# Substitutions in a minibinder against a CHAD domain-containing protein

The target is a CHAD domain-containing protein from Gryllotalpicola.

Target sequence: MGEDSSEGSSVESWLRDTIDTLIGLGTAVRRNEADAVHKARTATRRLRVVLDLVPGEAASHARTELKRYGRLLGTARDFEVRAELAQGLLDAVGDSDETDAAHRRLIEGVRGEYAAAHATVMEYLDGPHYQGLIERLEEVRSGTAGLDELAVQHEARKHARAMRYLAEALGDEQTAVIGAGLQDAFGEQRDYTLLARSLEGDDDASVARIREVAGERGRAMPGGH

Starting binder sequence: MSREELRRILEEIEDFIEGNRVYIEFFERLGRLTPYQRRLLGPFIRLLRALYRRYYRMYRRAR

This is the structural model for those sequences.
């Protein structure tokens, strides 16, 4: 069963939602809300990957700034996780006179490191690099450039190839076989997508059926194998 | 290996994990992810997490 709504609209909505999520998390990070740094770091990583599929200078500039933002968030997240682990270990070890003094010093130290890292993030959020990031994201958000299915399939195939090679380098034969299978599957989808596109504009009725089937296999519809 | 180099490697692994999740979500929104492709991606993420744990242990010890 096909979808009634436009596929281009669905992808564009997804891109806009991803951008809106990152921008909204900037406010949460400024307020030092619970888990905001963690979520914002995830959002920067996610948006960088999505923007790799978007052409243009605005997307390229935004990707560069998202890498900078993500590194600052990553430093703060590392200290946040460290404080959580330290608190958990202190709870498990229990109390003693010597332990109490060491506990306070340990927790205060790590919380101080987080506060310093968070302040660096706040400087970034108040600075021209973040303002430039927001401006580039608004340009991307208002744009109409679609994502190319062949580009997405190409990137997915590259990831599967990397999986195979990493598994081989690590001696994980089962995972290497799986990676090779995935690499082949994305290659097959790409080949059918290219076949369907090569048949566009052919008016022959018998070719129309072949084009339809090739398109279905390239789009990963059930029964395409 | 320096602490900075290990941190960079850990970030690359996390980026790669998120990349696979993005591609899965993208194809799912388009209705274009085959059951075969979906079945194969879990083991890849498991491998990347194992690799991450190896480098994270090195990172903890580094100065």
């Amino acid at each position: 069963m096909g979808e009634d709504s436009s596929e281009g609209s669905s992808v564009e909505s997804w891109l806009r939602d991803t951008i809106d999520t990152l921008i909204g998390l900037g406010t949460a990070v400024r307020r030092n809300e619970a888990d905001a740094v963690h979520k914002a770091r995830t959002a920067t990583r996610r948006l960088r990957v999505v923007l790799d599929l978007v052409p243009g200078e605005a997307a390229s500039h935004a990707r560069t700034e998202l890498k900078r933002y993500g590194r600052l968030l990553g430093t703060a997240r590392d200290f946040e996780v460290r404080a959580e682990l330290a608190q958990g270990l202190l709870d498990a070890v229990g109390d003693s006179d010597e332990t109490d003094a060491a506990h306070r010093r340990l927790i205060e130290g790590v919380r101080g490191e987080y506060a310093a890292a968070h302040a660096t993030v706040m400087e970034y959020l108040d600075g021209p690099h973040y303002q430039g990031l927001i401006e580039r994201l608004e340009e991307v958000r208002s744009g109409t450039a679609g994502l190319d299915e062949l580009a997405v399939q190409h990137e997915a195939r590259k990831h599967a190839r990397a999986m195979r090679y990493l598994a081989e380098a690590l001696g994980d034969e089962q995972t290497a076989v799986i990676g090779a299978g995935l690499q082949d599957a994305f290659g097959e989808q790409r080949d059918y997508t290219l076949l369907a596109r090569s048949l566009e504009g052919d008016d022959d009725a018998s070719v129309a059926r072949i084009r339809e089937v090739a398109g279905e296999r390239g789009r990963a519809m059930p029964g395409g194998h | 290996m320096s602490r900075e180099e290990l941190r960079r490697i850990l970030e690359e692994i996390e980026d790669f994990i998120e990349g696979n999740r993005v591609y899965i979500e993208f194809f799912e929104r388009l209705g274009r992810l085959t059951p075969y492709q979906r079945r194969l991606l879990g083991p890849f993420i498991r491998l990347l997490r194992a690799l991450y744990r190896r480098y994270y242990r090195m990172y903890r010890r580094a100065r």

All structures and outcomes described here are computed from models of the binding interface rather than measured.

## R32K and L47M

Combining R32K in the binder's loop with L47M in helix 2 leaves predicted binding essentially unchanged. Lysine keeps the salt bridge to target E149 but loses that to E7, while methionine trades packing on target A167 for Q174 and I178. The starting design remains the baseline, the best design so far, from which each mutant is made.

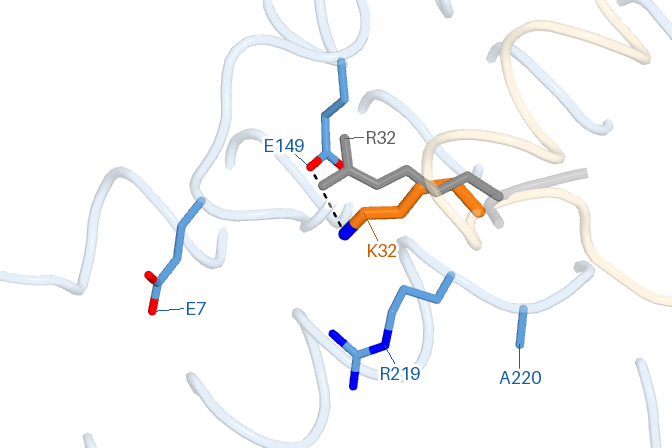
R32K, with the old side chain gray, the new one orange, and target E7, E149, R219 and A220 blue. Here and below, any dashes link polar atoms that lie close in one sampled model; some don't hold up in repeat predictions, and the text doesn't count them.

## E25D

The helix 1 substitution E25D is predicted to be tolerated. Aspartate is shorter than glutamate but still forms the salt bridge with target R46. Offering no gain, it is not carried forward.

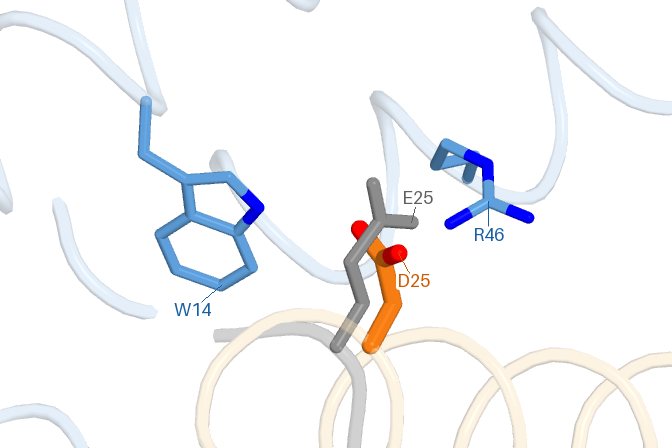
E25D beside target W14 and R46.

## R7N and V22Y

Predicted affinity decreases when helix 1 carries both R7N and V22Y. In the baseline, R7 only grazes target D78, whereas V22 nestles among target W14, R46, V49 and V50. Tyrosine may be too large for that space, but the mutant cannot be placed reliably and neither substitution is tested alone.

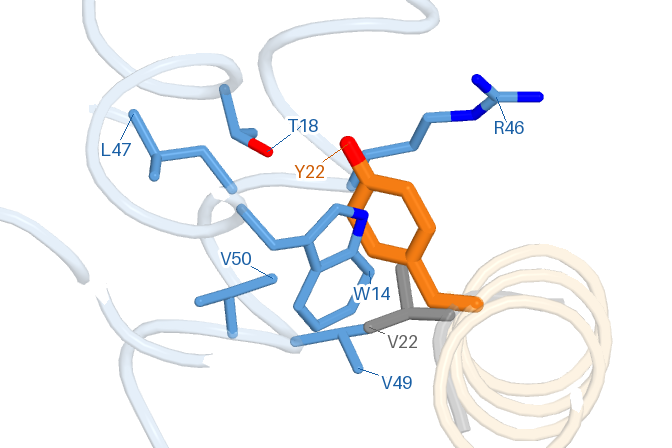
V22Y among target W14, R46, V49 and V50.

## E25M

With E25M, predicted binding is weaker. The new contacts are uncertain, but a neutral methionine cannot form the salt bridge to target R46. Since aspartate is tolerated here, negative charge appears to matter more than side-chain length.

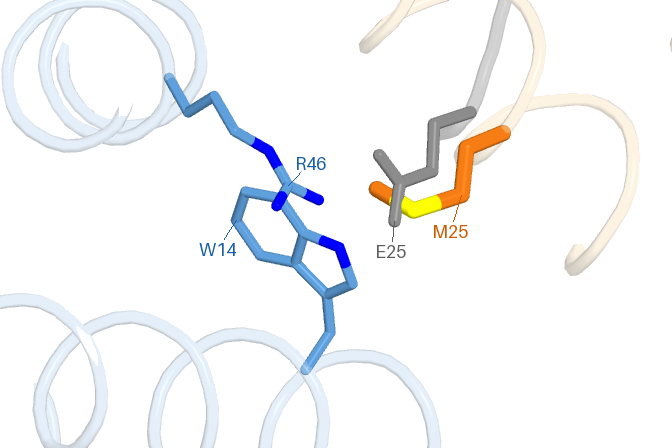
E25M beside target W14 and R46.

## L40V

L40V, in helix 2, has little effect on predicted affinity. Leucine lies against target I178, G181 and L182, while the smaller valine reaches only I178. Binder F26 and F27 also lose some packing, yet these losses seem dispensable. The baseline keeps leucine.

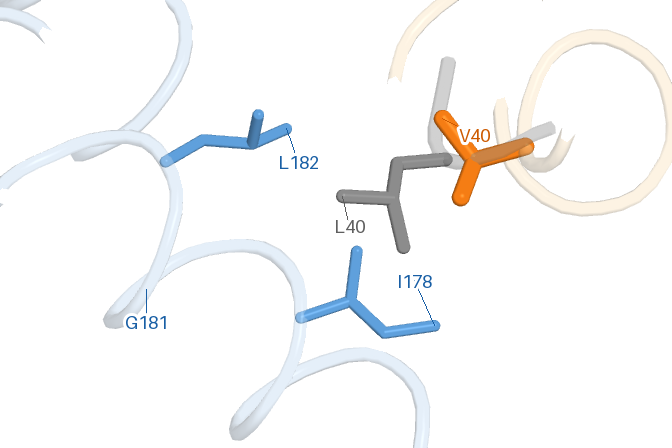
L40V with target I178, G181 and L182.

## L41M

At the neighboring position, L41M is predicted to be tolerated. Methionine preserves the hydrophobic contact with target L182 and extends to F186, while binder Y23 picks up target L53. The added packing brings no evident benefit, and the baseline stands.

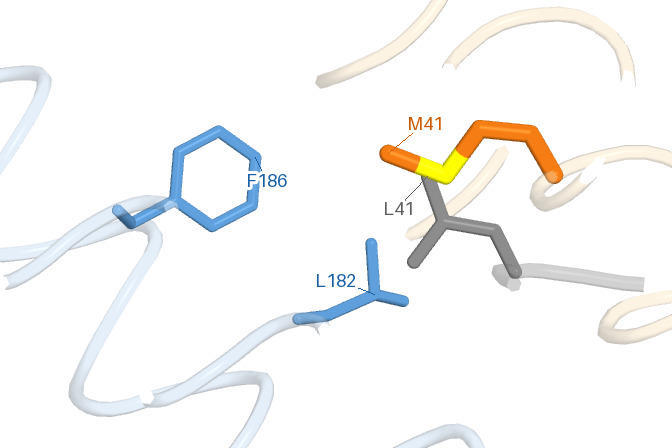
L41M with target L182 and F186.

## D15E

The helix 1 substitution D15E is predicted to be damaging. Aspartate forms salt bridges with target R45 and R48, and no dependable arrangement emerges for the mutant. Because the charge is conserved, the result suggests that these arginines suit the shorter side chain.

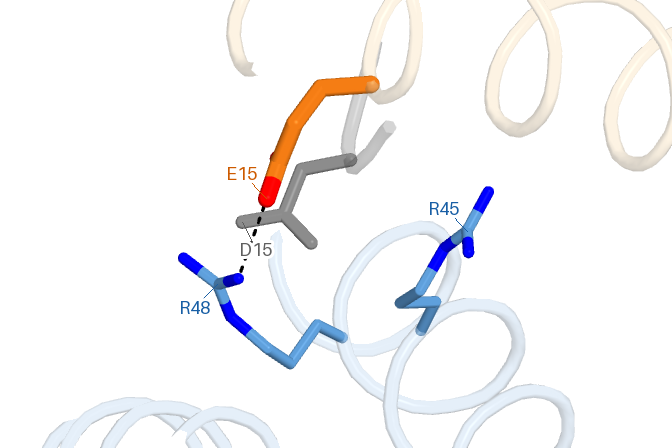
D15E beside target R45 and R48.

## R32D and L48Y

Pairing R32D in the loop with L48Y in helix 2 reduces predicted binding. Baseline R32 forms salt bridges with target E7 and E149, which would probably repel an aspartate, while L48 makes only glancing contact with target L166. Charge reversal is a plausible cause, but the mutant's geometry is unresolved and the bulkier tyrosine may contribute.

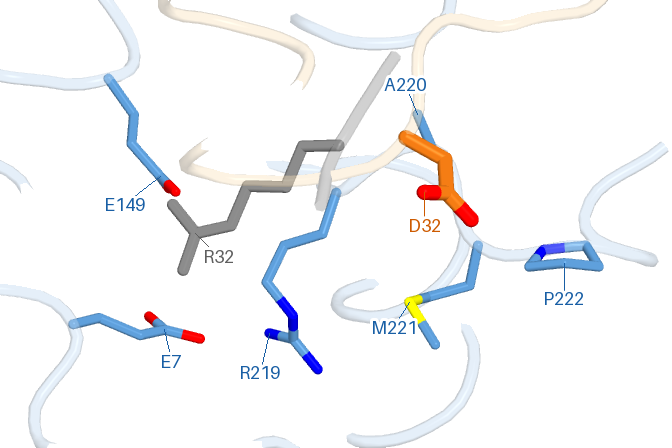
R32D, overlaid on the baseline's pose, with target E7, E149, R219 and A220.

## G31V

Predicted affinity decreases with the loop substitution G31V. Glycine sits at the edge of contact with target R219 and A220, and the valine cannot be positioned with confidence. The loop may need glycine's small size or its access to backbone angles that valine disfavors.

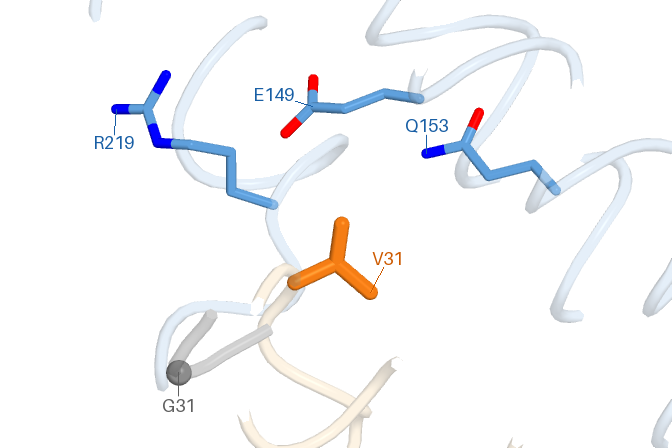
G31V, overlaid on the baseline's pose, with target E149, Q153 and R219.

## F26I

F26I, in helix 1, makes predicted binding far stronger. Phenylalanine touches target V11, W14 and V152, whereas isoleucine retains only W14. Elsewhere, the backbone of binder E11 gains a hydrogen bond to target R45, binder E12 meets target L166, and binder R29 hydrogen-bonds to the backbone of target S13. The local contacts alone do not explain the gain, but removing the ring may let the whole helix settle more favorably. This mutant becomes the baseline.

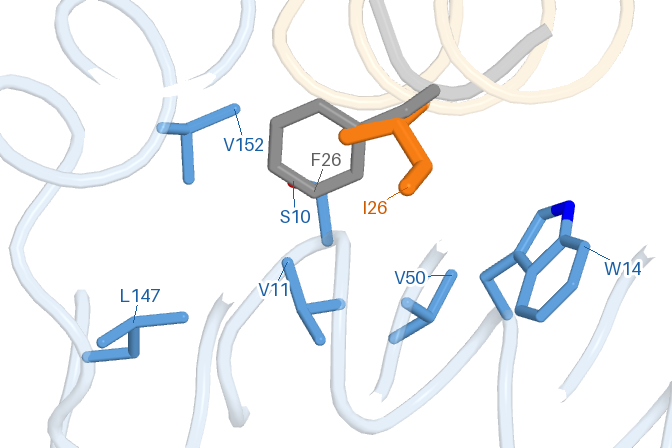
F26I among target V11, W14, V50 and V152.

## E18Y

Predicted binding is greatly reduced by E18Y in helix 1. Glutamate rests against target T42, R45 and R46 and forms a salt bridge with R46. The mutant has no trustworthy placement, but a large, neutral ring probably suits this basic patch poorly.

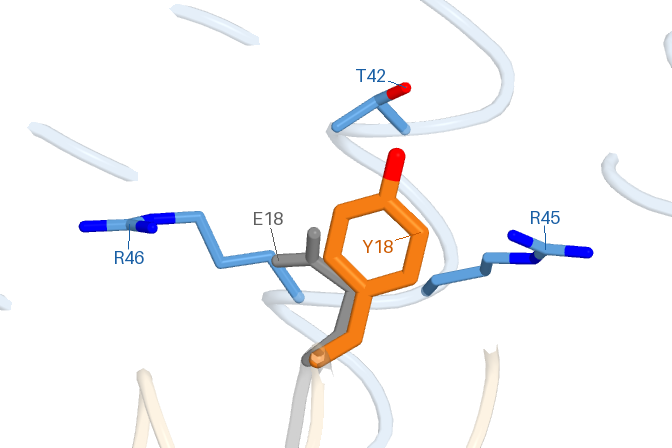
E18Y beside target T42, R45 and R46.

## E11D and Y23H

Together, the helix 1 substitutions E11D and Y23H weaken predicted binding. Aspartate keeps the backbone hydrogen bond to target R45 and adds salt bridges with R41 and R45. Histidine retains target A156 and H159 but loses tyrosine's packing on V49 and E155, and binder N20 loses its hydrogen bond to target H159. These losses may outweigh the new salt bridges, although the substitutions' effects cannot be separated.

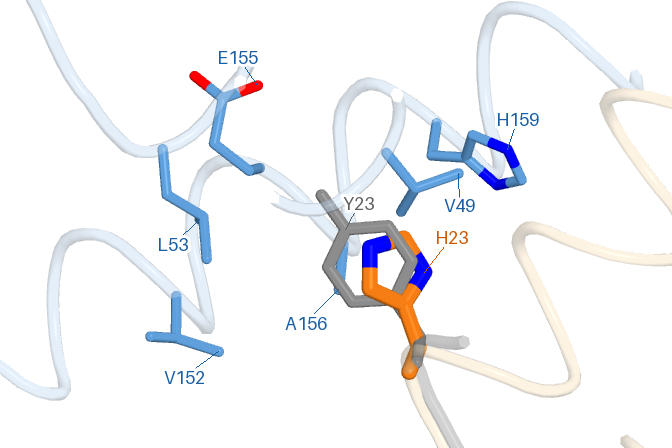
Y23H among target V49, E155, A156 and H159.

## F44L

In helix 2, F44L is predicted to be advantageous. Phenylalanine contacts target M163, T175, I178 and L182, while leucine keeps only M163 and I178, and binder N20 loses its packing on target M163. The lost contacts do not account for the gain, though a smaller side chain may fit this largely nonpolar surface with less strain. F44L joins F26I in the baseline.

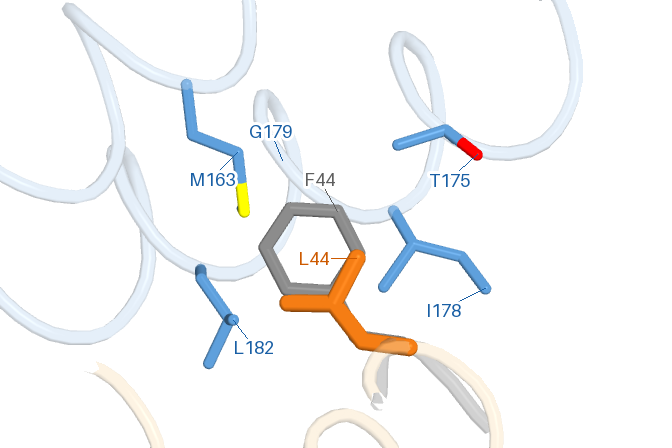
F44L among target M163, T175, I178 and L182.

## L30Q and L44I

Predicted affinity decreases sharply when L30Q in helix 1 accompanies L44I in helix 2. Glutamine replaces leucine's packing on target S10 and V152 with a hydrogen bond to S10. Isoleucine keeps target M163 but exchanges I178 for L182. Despite some new packing elsewhere, binder I9 and E12 lose target L170 and L166, respectively, and the backbone hydrogen bond between binder G31 and target A220 disappears. Such scattered losses suggest a shift of the binder, which either substitution could cause.

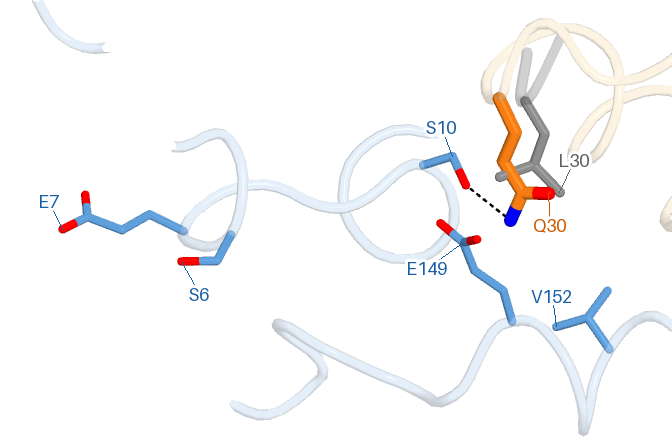
L30Q with target E7, S10, E149 and V152.

## Y23R

Y23R is predicted to be highly damaging. Arginine keeps target A156 and H159 and adds a hydrogen bond to H159, but, like histidine, it loses V49 and E155. The salt bridge between binder D15 and target R48 also breaks. Both mutants at this position are consistent with a site that prefers the shape of tyrosine's ring.

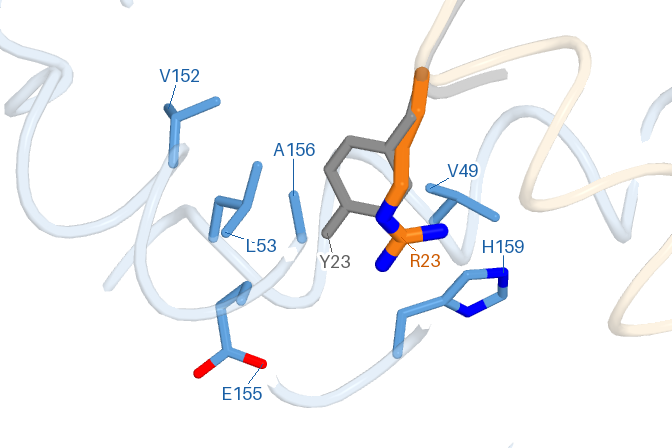
Y23R among target V49, E155, A156 and H159.

## P43M and L47R

With P43M and L47R in helix 2, predicted affinity increases. Methionine packs against target I178, which proline scarcely reaches. Arginine keeps leucine's contact with target Q174 and adds a salt bridge to D172, along with packing and a hydrogen bond to T175. Binder L44 also gains target G179 and L182. Polar pairing and the replacement of a helix-distorting proline could each help, and both substitutions enter the baseline without either being isolated.

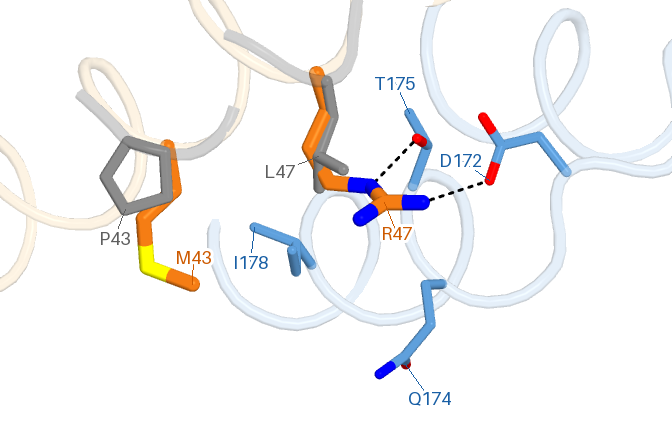
P43M and L47R with target D172, Q174, T175 and I178.

## G19T

The helix 1 substitution G19T reduces predicted binding. Threonine packs against target V49 and H159, which glycine only brushes, and binder I26 and L30 gain packing too. However, the salt bridges from binder E11 to target R45 and from binder D15 to target R48 are lost, as is binder R29's hydrogen bond to the backbone of target S13. The added bulk may displace the helix from its polar partners. The baseline keeps glycine.

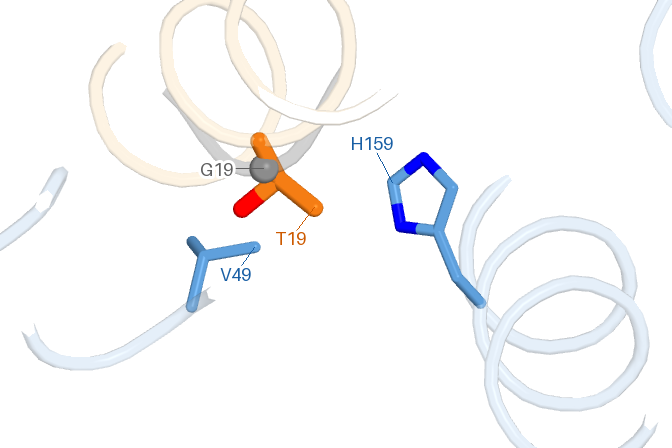
G19T beside target V49 and H159.

## The design carrying F26I, P43M, F44L and L47R

The best design overall combines these substitutions. Its interface is modelled with confidence, and its predicted binding is far stronger than that of the starting design.

Final binder sequence: MSREELRRILEEIEDFIEGNRVYIEIFERLGRLTPYQRRLLGMLIRRLRALYRRYYRMYRRAR

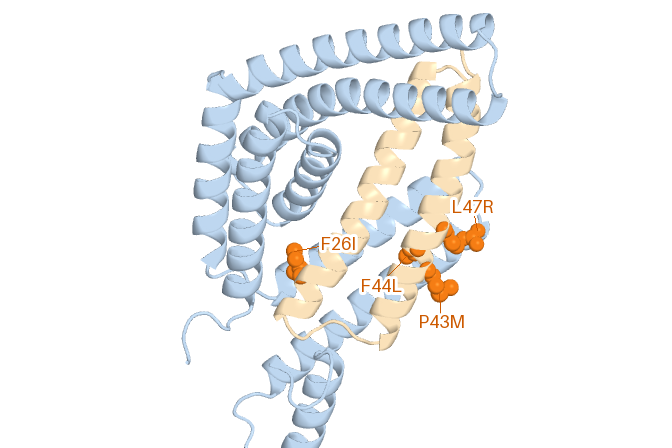
The final complex, with the target pale blue, the binder pale orange, and the side chains changed by F26I, P43M, F44L and L47R as orange spheres.

The predictions favor an acidic face on helix 1, where binder E11, E14, D15, E18 and E25 meet target R41, R45, R46 and R48. Position 25 accepts either acid, while position 15 prefers aspartate. Alongside these charges, they favor glycine at 19, tyrosine at 23 against target A156 and H159, and isoleucine at 26 against target W14. Double mutants give more tentative support to valine at 22, leucine at 30 and a positive charge at 32 near target E149.

On helix 2, the predictions favor aliphatic side chains at 40, 41 and 44 against the surface formed by target M163, I178 and L182, with leucine preferred to phenylalanine at 44. Methionine at 43 and arginine at 47 are favored as a pair, the arginine reaching target D172. The changes to avoid are neutralizing binder E18 or E25, enlarging G19 or G31, and replacing Y23 with arginine. Extra contacts alone are a poor guide to predicted affinity here: smaller side chains do better at 26 and 44, while added packing at 19 comes at the expense of salt bridges.